Designing a minibinder against a Lachnospiraceae flavodoxin

The target is flavodoxin from Lachnospiraceae: MSTCIVYYSKHHENTKKVLDAIKAVDSDVVLIDSTQKREADLHGYDRIGFASGIYYSKFAEQILNFAKINLPPQKDVFYIATSGNPLKRYFDSIAEIAEDKQCNELGRFQCKGFDTFGPFKLVGGIQKGHPTEDEITDAVEFYKSL

The starting binder is: GMTEEEMVEKYTREIYALMREIERNLLRRFEGDYEEILRNAEKAMAERDAMSIYLQVMALRDLLIDILKRARYNAAHGIENQ

Predicted starting complex, target first:
Amino acid sequence: MSTCIVYYSKHHENTKKVLDAIKAVDSDVVLIDSTQKREADLHGYDRIGFASGIYYSKFAEQILNFAKINLPPQKDVFYIATSGNPLKRYFDSIAEIAEDKQCNELGRFQCKGFDTFGPFKLVGGIQKGHPTEDEITDAVEFYKSL
Amino acid sequence: GMTEEEMVEKYTREIYALMREIERNLLRRFEGDYEEILRNAEKAMAERDAMSIYLQVMALRDLLIDILKRARYNAAHGIENQ
Repeated sequence: MSTCIVYYSKHHENTKKVLDAIKAVDSDVVLIDSTQKREADLHGYDRIGFASGIYYSKFAEQILNFAKINLPPQKDVFYIATSGNPLKRYFDSIAEIAEDKQCNELGRFQCKGFDTFGPFKLVGGIQKGHPTEDEITDAVEFYKSL
Repeated sequence: GMTEEEMVEKYTREIYALMREIERNLLRRFEGDYEEILRNAEKAMAERDAMSIYLQVMALRDLLIDILKRARYNAAHGIENQ
């Protein structure tokens, strides 16, 4: 089983913390940083994950653009999101791209992440301490269940 | 600046204003999204946490924008809104 996870993780590394834990239990997973690569050949992977923070209720544009360019049709996919205010609709952006390519969604996971965007800076951020150890454990269990 | 209580009152008024706008324009495809945000907004208002309420104001604003964009798309393509 070969897996890659294309990710965008910038503010406070919320998403990267989750991915580091996944890498610790599956050393064969390939992590692709979408800020360093815009194109990659994904045909050789059995499963392709997209992991991102949430911006304006969507996955980061870097991830959406990466998926549009590089996601082959009819692949198994999964999604991971972190945000200050997790909502089911946040997956619609990435899921629409994968659905248009007839991909099979294996699952989706989201948890809270520390957020200092905009007015949240004035109070020192929201969701301090997130993702917690329990949330990270849940992410690893999600990954193992795929 | 505004006190915590003043912010709670302001953001609560914004929640109700956005609810009215969304309900006037709501399409079937967004009903579940709206219900999810409303549950979070009710909790935040009950807790009287200004930043938690503001999170839901932001979520409702984004939802309203998406609803209105979909309605414009439907009108431009001869699709009836529901």

All structures and outcomes here are computed predictions, plausible but not confirmed by measurement.

The first variant changes the binder's asparagine 40 to methionine in helix 2 and alanine 59 to leucine in helix 3. Both original residues graze the target loop at Asn85 and Leu87. The result is a large predicted loss, with no reliable placement on the target. Added hydrophobic bulk may not suit this partly polar loop, though either change could be responsible.

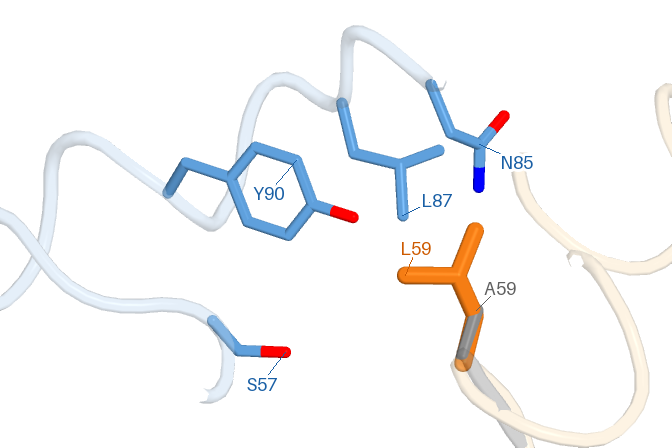
Alanine 59 to leucine, overlaid on the earlier pose, with the old side chain gray, the new one orange and target Asn85, Leu87 and Tyr90 blue. Dashes in these pictures mark polar contacts in a single prediction; a bond that most other predictions lack is treated as absent in the text.

In helix 3, leucine 55 to alanine is paired with leucine 63 to phenylalanine. Leu55 rests against the target's Asn85, Phe120 and Ile126, while Leu63 just reaches its Arg89. The variant scores far below the start and has no dependable pose. Alanine probably gives up hydrophobic packing, but its effect is not isolated.

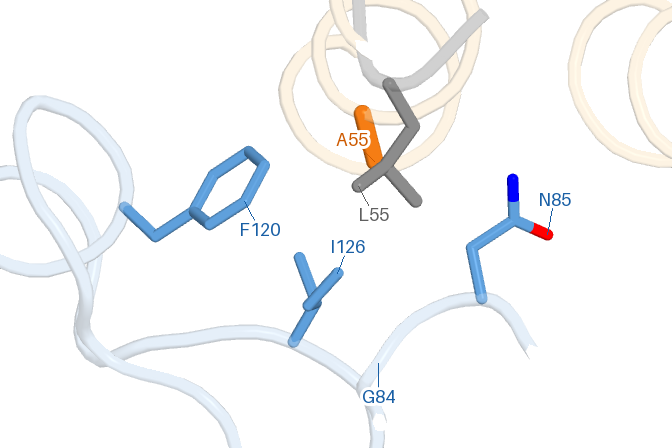
Leucine 55 to alanine, near target Asn85, Phe120 and Ile126.

Leucine 63 to lysine alters only the residue in light contact with target Arg89. Predicted affinity falls sharply, and the binding position becomes uncertain. A positive charge beside arginine may be repelled, or leucine's shape may matter.

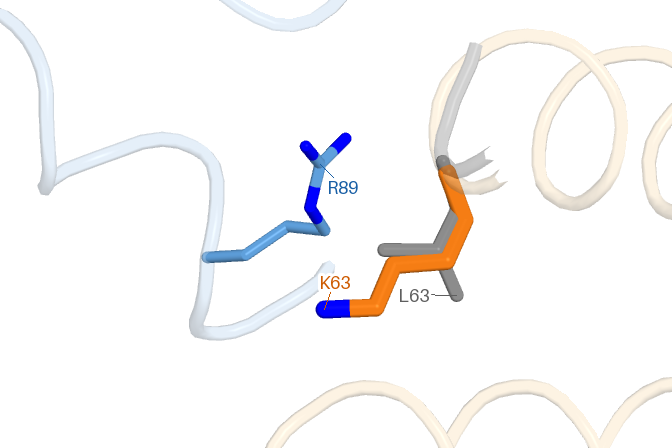
Leucine 63 to lysine, overlaid on the earlier pose beside target Arg89.

Next come aspartate 33 to valine in helix 2 and glutamine 56 to isoleucine in helix 3. Asp33 forms a salt bridge with target Arg89, close to the target's like-charged Asp92, and Gln56 hydrogen-bonds to target Asn85. The pair is computed to be strongly unfavorable, and no convincing complex emerges. Neither hydrophobic replacement can make those polar interactions, which likely explains the loss.

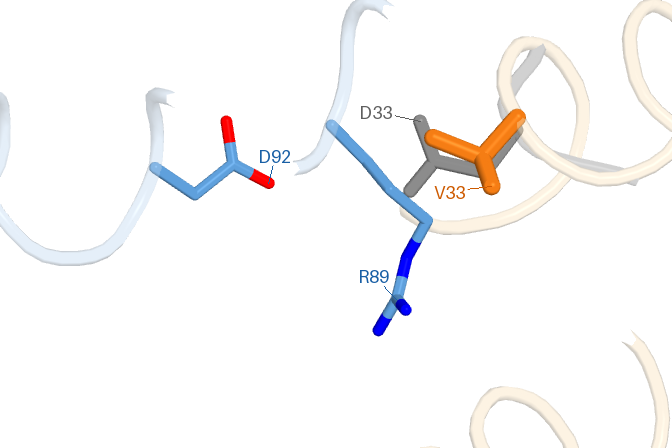
Aspartate 33 to valine, overlaid on the earlier pose near target Arg89 and Asp92.

Glutamate 36 to phenylalanine in helix 2 accompanies methionine 58 to phenylalanine in helix 3. Glu36 lies against target Leu87 and Lys88 and hydrogen-bonds to the latter's backbone, while Met58 touches target Phe120. A large predicted loss follows, leaving the pose unresolved. The missing hydrogen bond or the bulk of either ring could be the cause.

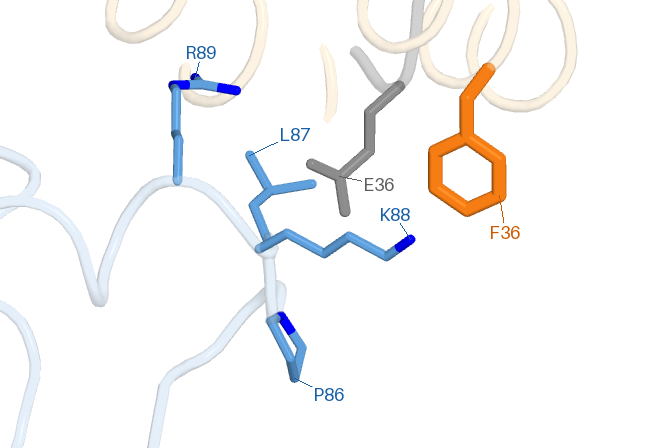
Glutamate 36 to phenylalanine, near target Leu87 and Lys88.

Aspartate 66 to leucine replaces a helix 3 residue that forms a second salt bridge with target Arg89. This is a much poorer predicted binder, without a settled pose. The charge pairing appears to be important.

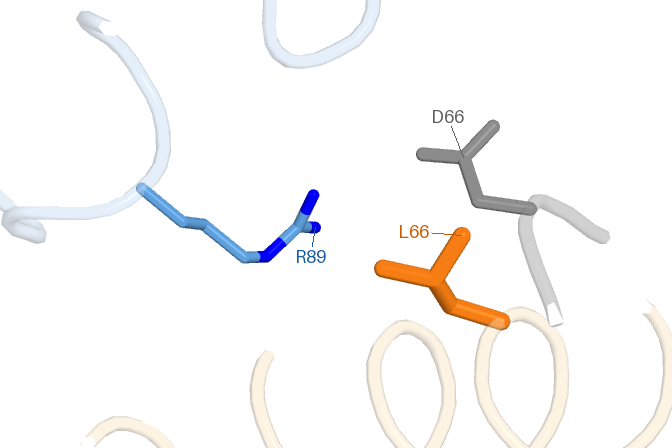
Aspartate 66 to leucine, beside target Arg89.

Another variant combines isoleucine 37 to valine with leucine 55 to glutamine. Ile37, in helix 2, meets target Leu87, and Leu55 sits against target Asn85, Phe120 and Ile126. It scores far below the start and cannot be placed reliably. Both changes reduce hydrophobic surface, so either might weaken the packing.

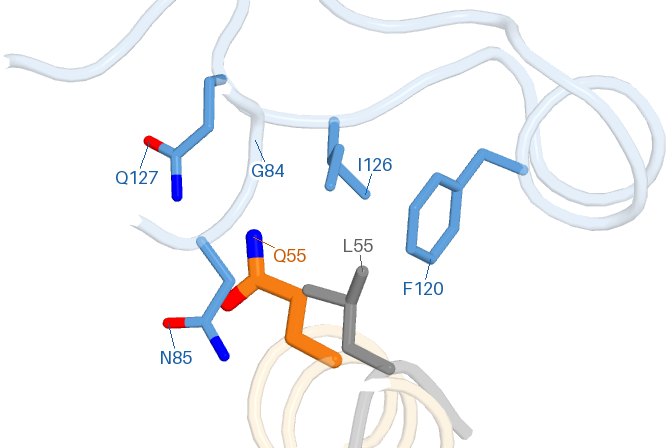
Leucine 55 to glutamine, near target Asn85, Phe120 and Ile126.

Leucine 63 to phenylalanine now appears alone, at the position that brushes target Arg89. Predicted affinity falls steeply, with no clear docking position. Such a light contact does little to explain this, although the ring may fit poorly. This change could by itself account for the earlier loss alongside alanine 55.

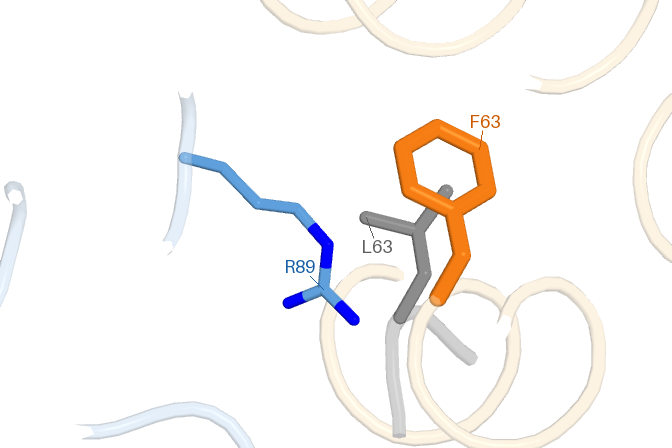
Leucine 63 to phenylalanine, beside target Arg89.

Tyrosine 54 to phenylalanine removes the hydroxyl from a helix 3 ring that leans on target Pro119 and Phe120. The result is a predicted gain, and the variant becomes the best design so far. Phe54 keeps the contact with Phe120, while binder Met51 and Asp62 lose their packing against target Phe120 and Ser57, respectively. A less polar ring may suit this hydrophobic patch, but the contacts alone do not explain the gain.

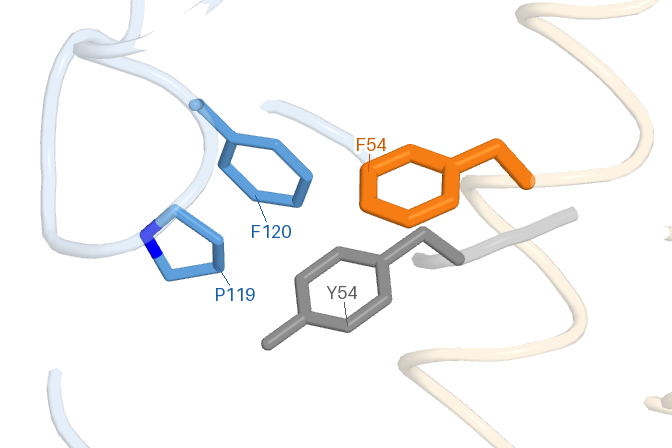
Tyrosine 54 to phenylalanine, near target Pro119 and Phe120.

With Phe54 carried forward, serine 52 to aspartate and aspartate 62 to tyrosine are made in helix 3. Ser52 has no consistent partner on the target, and Asp62 now only skims target Ser57 and Arg89. Predicted affinity is about unchanged, so neither change is kept. Asp52 also finds no regular partner, while Tyr62 rests on target Tyr56, perhaps trading one modest interaction for another.

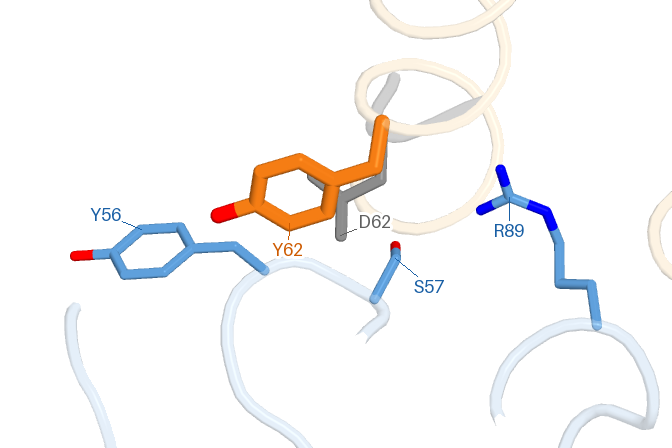
Aspartate 62 to tyrosine, near target Tyr56, Ser57 and Arg89.

Glutamate 36 to aspartate is combined with leucine 63 to phenylalanine. Glu36 contacts target Leu87 and bonds to the backbone of target Lys88, and in this design Leu63 lies against target Arg89. The variant scores far below the best design so far, and its placement is doubtful. Aspartate may be too short to reach the backbone, but phenylalanine 63 has already been unfavorable alone.

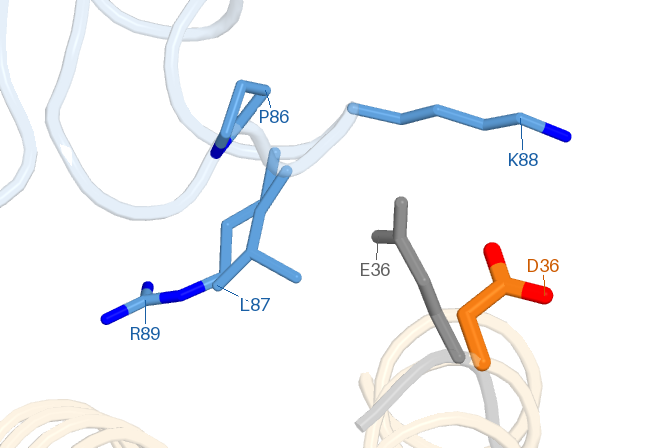
Glutamate 36 to aspartate, overlaid on the earlier pose near target Leu87 and Lys88.

Arginine 72 to alanine trims a helix 3 side chain that makes no lasting contact with the target. The variant scores about level with the best design so far and is set aside. Alanine does not engage the target either, suggesting that this position contributes little to the interface.

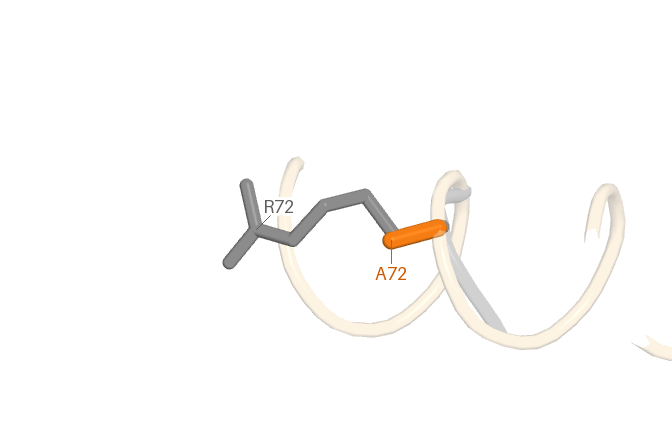
Arginine 72 to alanine, with no target residue near enough to show.

Aspartate 66 to glutamate keeps the charge but lengthens a side chain that is salt-bridged to target Arg89. The change is computed to be unfavorable, though less so than leucine was here. Glu66 only grazes the arginine, and the salt bridge is gone. The pairing seems to depend on length as well as charge.

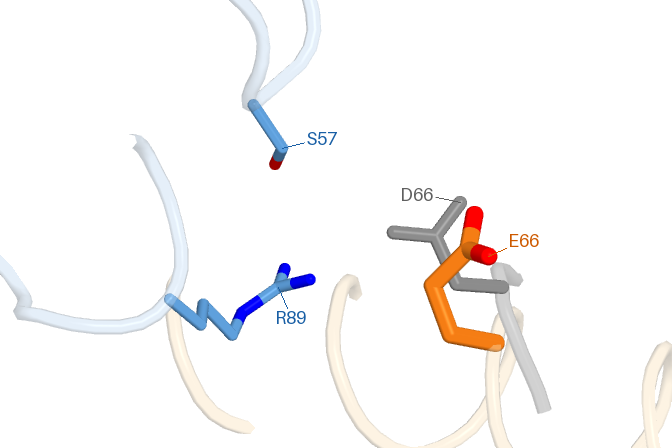
Aspartate 66 to glutamate, near target Ser57 and Arg89.

Glutamate 36 to lysine reverses the charge of the residue lying along target Leu87 and Lys88. This gives a far poorer predicted binder with no trustworthy pose. Lysine's side chain cannot accept the backbone hydrogen bond, and the target's Lys88 and Arg89 probably repel it.

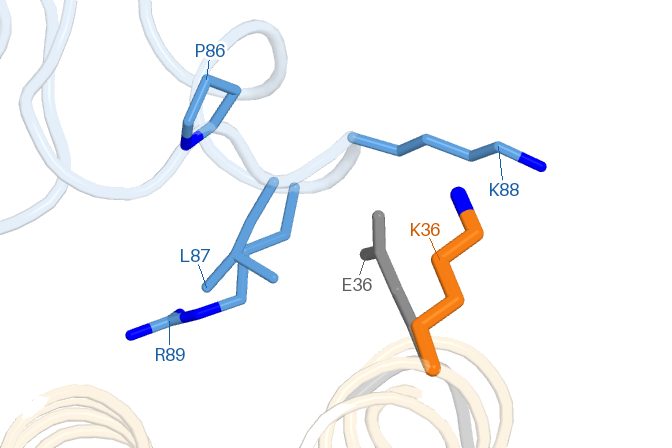
Glutamate 36 to lysine, overlaid on the earlier pose near target Leu87, Lys88 and Arg89.

Alanine 59 to aspartate puts a carboxylate where a methyl group lightly touches target Asn85 and Leu87. Predicted affinity rises, and Asp59 joins Phe54 in the best design so far. The aspartate fits against target Leu87 and Tyr90 and hydrogen-bonds to that tyrosine. Elsewhere, binder Met51 gains contact with target Pro119 and Phe120, and binder Met58 with target Phe117. The new hydrogen bond is a likely contributor, and one that the leucine tried earlier could not supply.

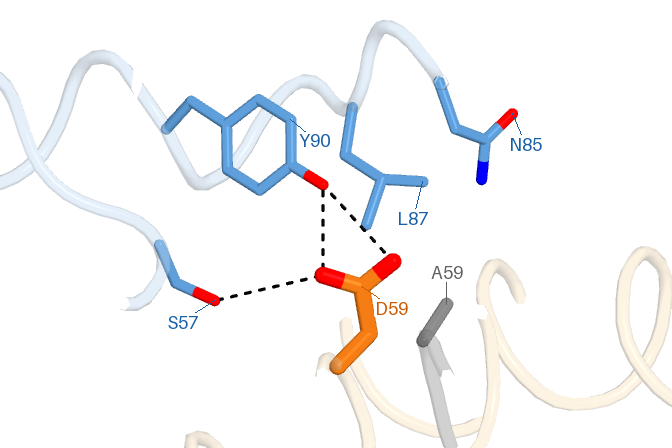
Alanine 59 to aspartate, near target Asn85, Leu87 and Tyr90.

Aspartate 33 to proline replaces the helix 2 salt-bridge partner of target Arg89. The predicted loss is large, and the binder has no well-defined position. Like valine before it, proline removes the negative charge, and it may also distort the helix.

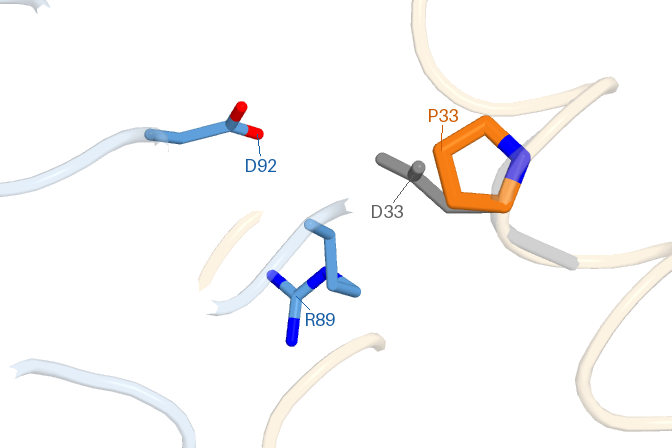
Aspartate 33 to proline, overlaid on the earlier pose near target Arg89 and Asp92.

Leucine 55 to tyrosine introduces an aromatic ring where leucine meets target Asn85, Phe120 and Ile126. The variant scores far below the best design so far. Yet Tyr55 keeps those partners, adds target Gly84, and hydrogen-bonds to the backbone of Gly84 and Asn85. These contacts do not explain the loss, though accommodating the hydroxyl against the loop may cost more than its bonds return.

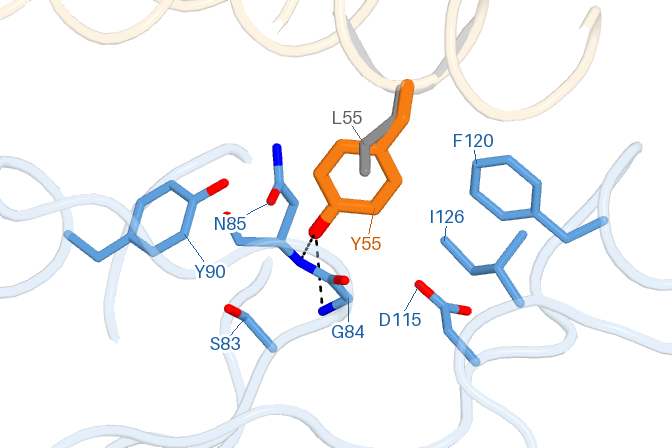
Leucine 55 to tyrosine, near target Gly84, Asn85, Phe120 and Ile126.

Leucine 55 to phenylalanine comes with glutamine 56 to asparagine. Leu55 still contacts target Asn85, Phe120 and Ile126, while Gln56 by now only brushes Asn85. This is a better predicted binder, and both changes are kept. Phe55 settles against target Gly84 and Ile126, Asn56 hydrogen-bonds to target Asn85, and binder Asn40 gains a hydrogen bond to the backbone of target Pro86. Binder Met51 loses its packing with target Pro119 and Val123, as does binder Met58 with target Phe120. A ring without tyrosine's hydroxyl may fit the site, and the shorter amide may be better placed, but neither change can be credited separately.

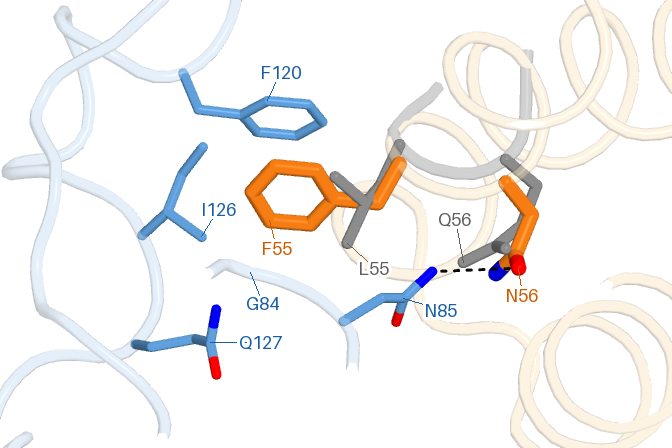
Leucine 55 to phenylalanine and glutamine 56 to asparagine, near target Gly84, Asn85 and Ile126.

On that design, glutamate 36 to aspartate is paired with asparagine 56 to phenylalanine. Glu36 hydrogen-bonds to the backbone of target Lys88, and Asn56 to target Asn85. Predicted affinity falls sharply, and no credible pose remains. Both hydrogen bonds may be lost, though the share due to each change is unknown.

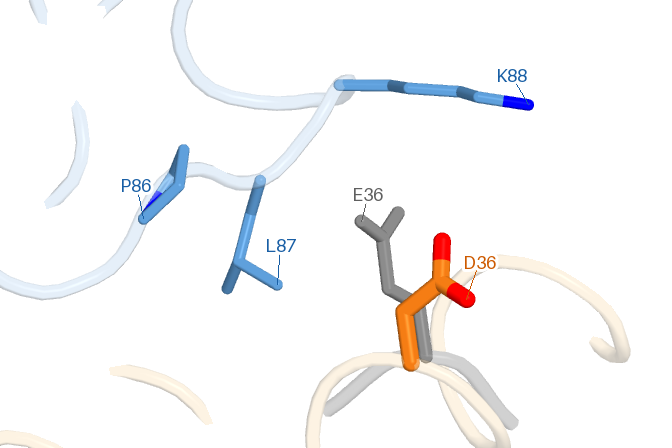
Glutamate 36 to aspartate, near target Pro86, Leu87 and Lys88.

The best design overall carries tyrosine 54 to phenylalanine, leucine 55 to phenylalanine, glutamine 56 to asparagine and alanine 59 to aspartate. It is a far better predicted binder than the start, with a confidently modelled interface.

Its sequence is: GMTEEEMVEKYTREIYALMREIERNLLRRFEGDYEEILRNAEKAMAERDAMSIFFNVMDLRDLLIDILKRARYNAAHGIENQ

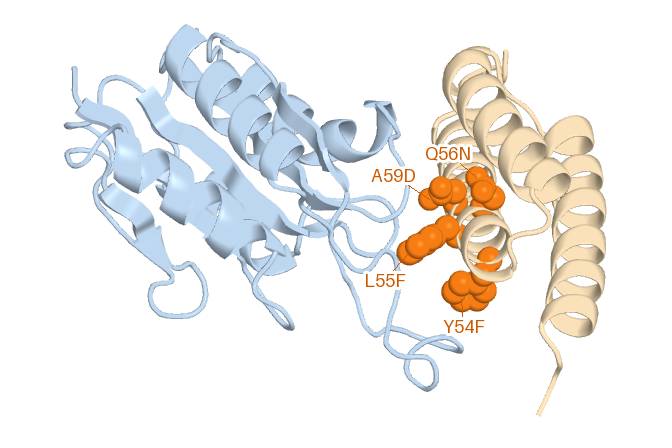
The whole final complex, with the target pale blue, the binder pale orange and the side chains that differ from the start as orange spheres.

Against this target, the predictions favor hydrophobic packing beside a set of closely fitted polar contacts. On the hydrophobic side, binder Phe54 covers target Pro119 and Phe120, and binder Phe55 meets target Gly84 and Ile126, while the binder's Met7, Ala50 and Met51 also gather around Phe120. Along the target stretch from Asn85 to Tyr90, the favored design has short polar side chains: Asn56 bonds to target Asn85, Asp59 to target Asn85 and Tyr90, and Asn40 to the backbone of target Pro86. It also keeps Ile37 against target Leu87, Glu36 at the backbone of target Lys88, and aspartates at 33 and 66 paired with target Arg89.

The predictions disfavor removing those acidic groups, lengthening Asp66, replacing Leu63 with lysine or phenylalanine, and placing tyrosine at 55. Hydrophobic residues at 56 also look unfavorable, though they appear only alongside other changes. Binder position 62 seems more tolerant, despite its hydrogen bonds to target Ser57, and position 72 accepts alanine with little predicted effect.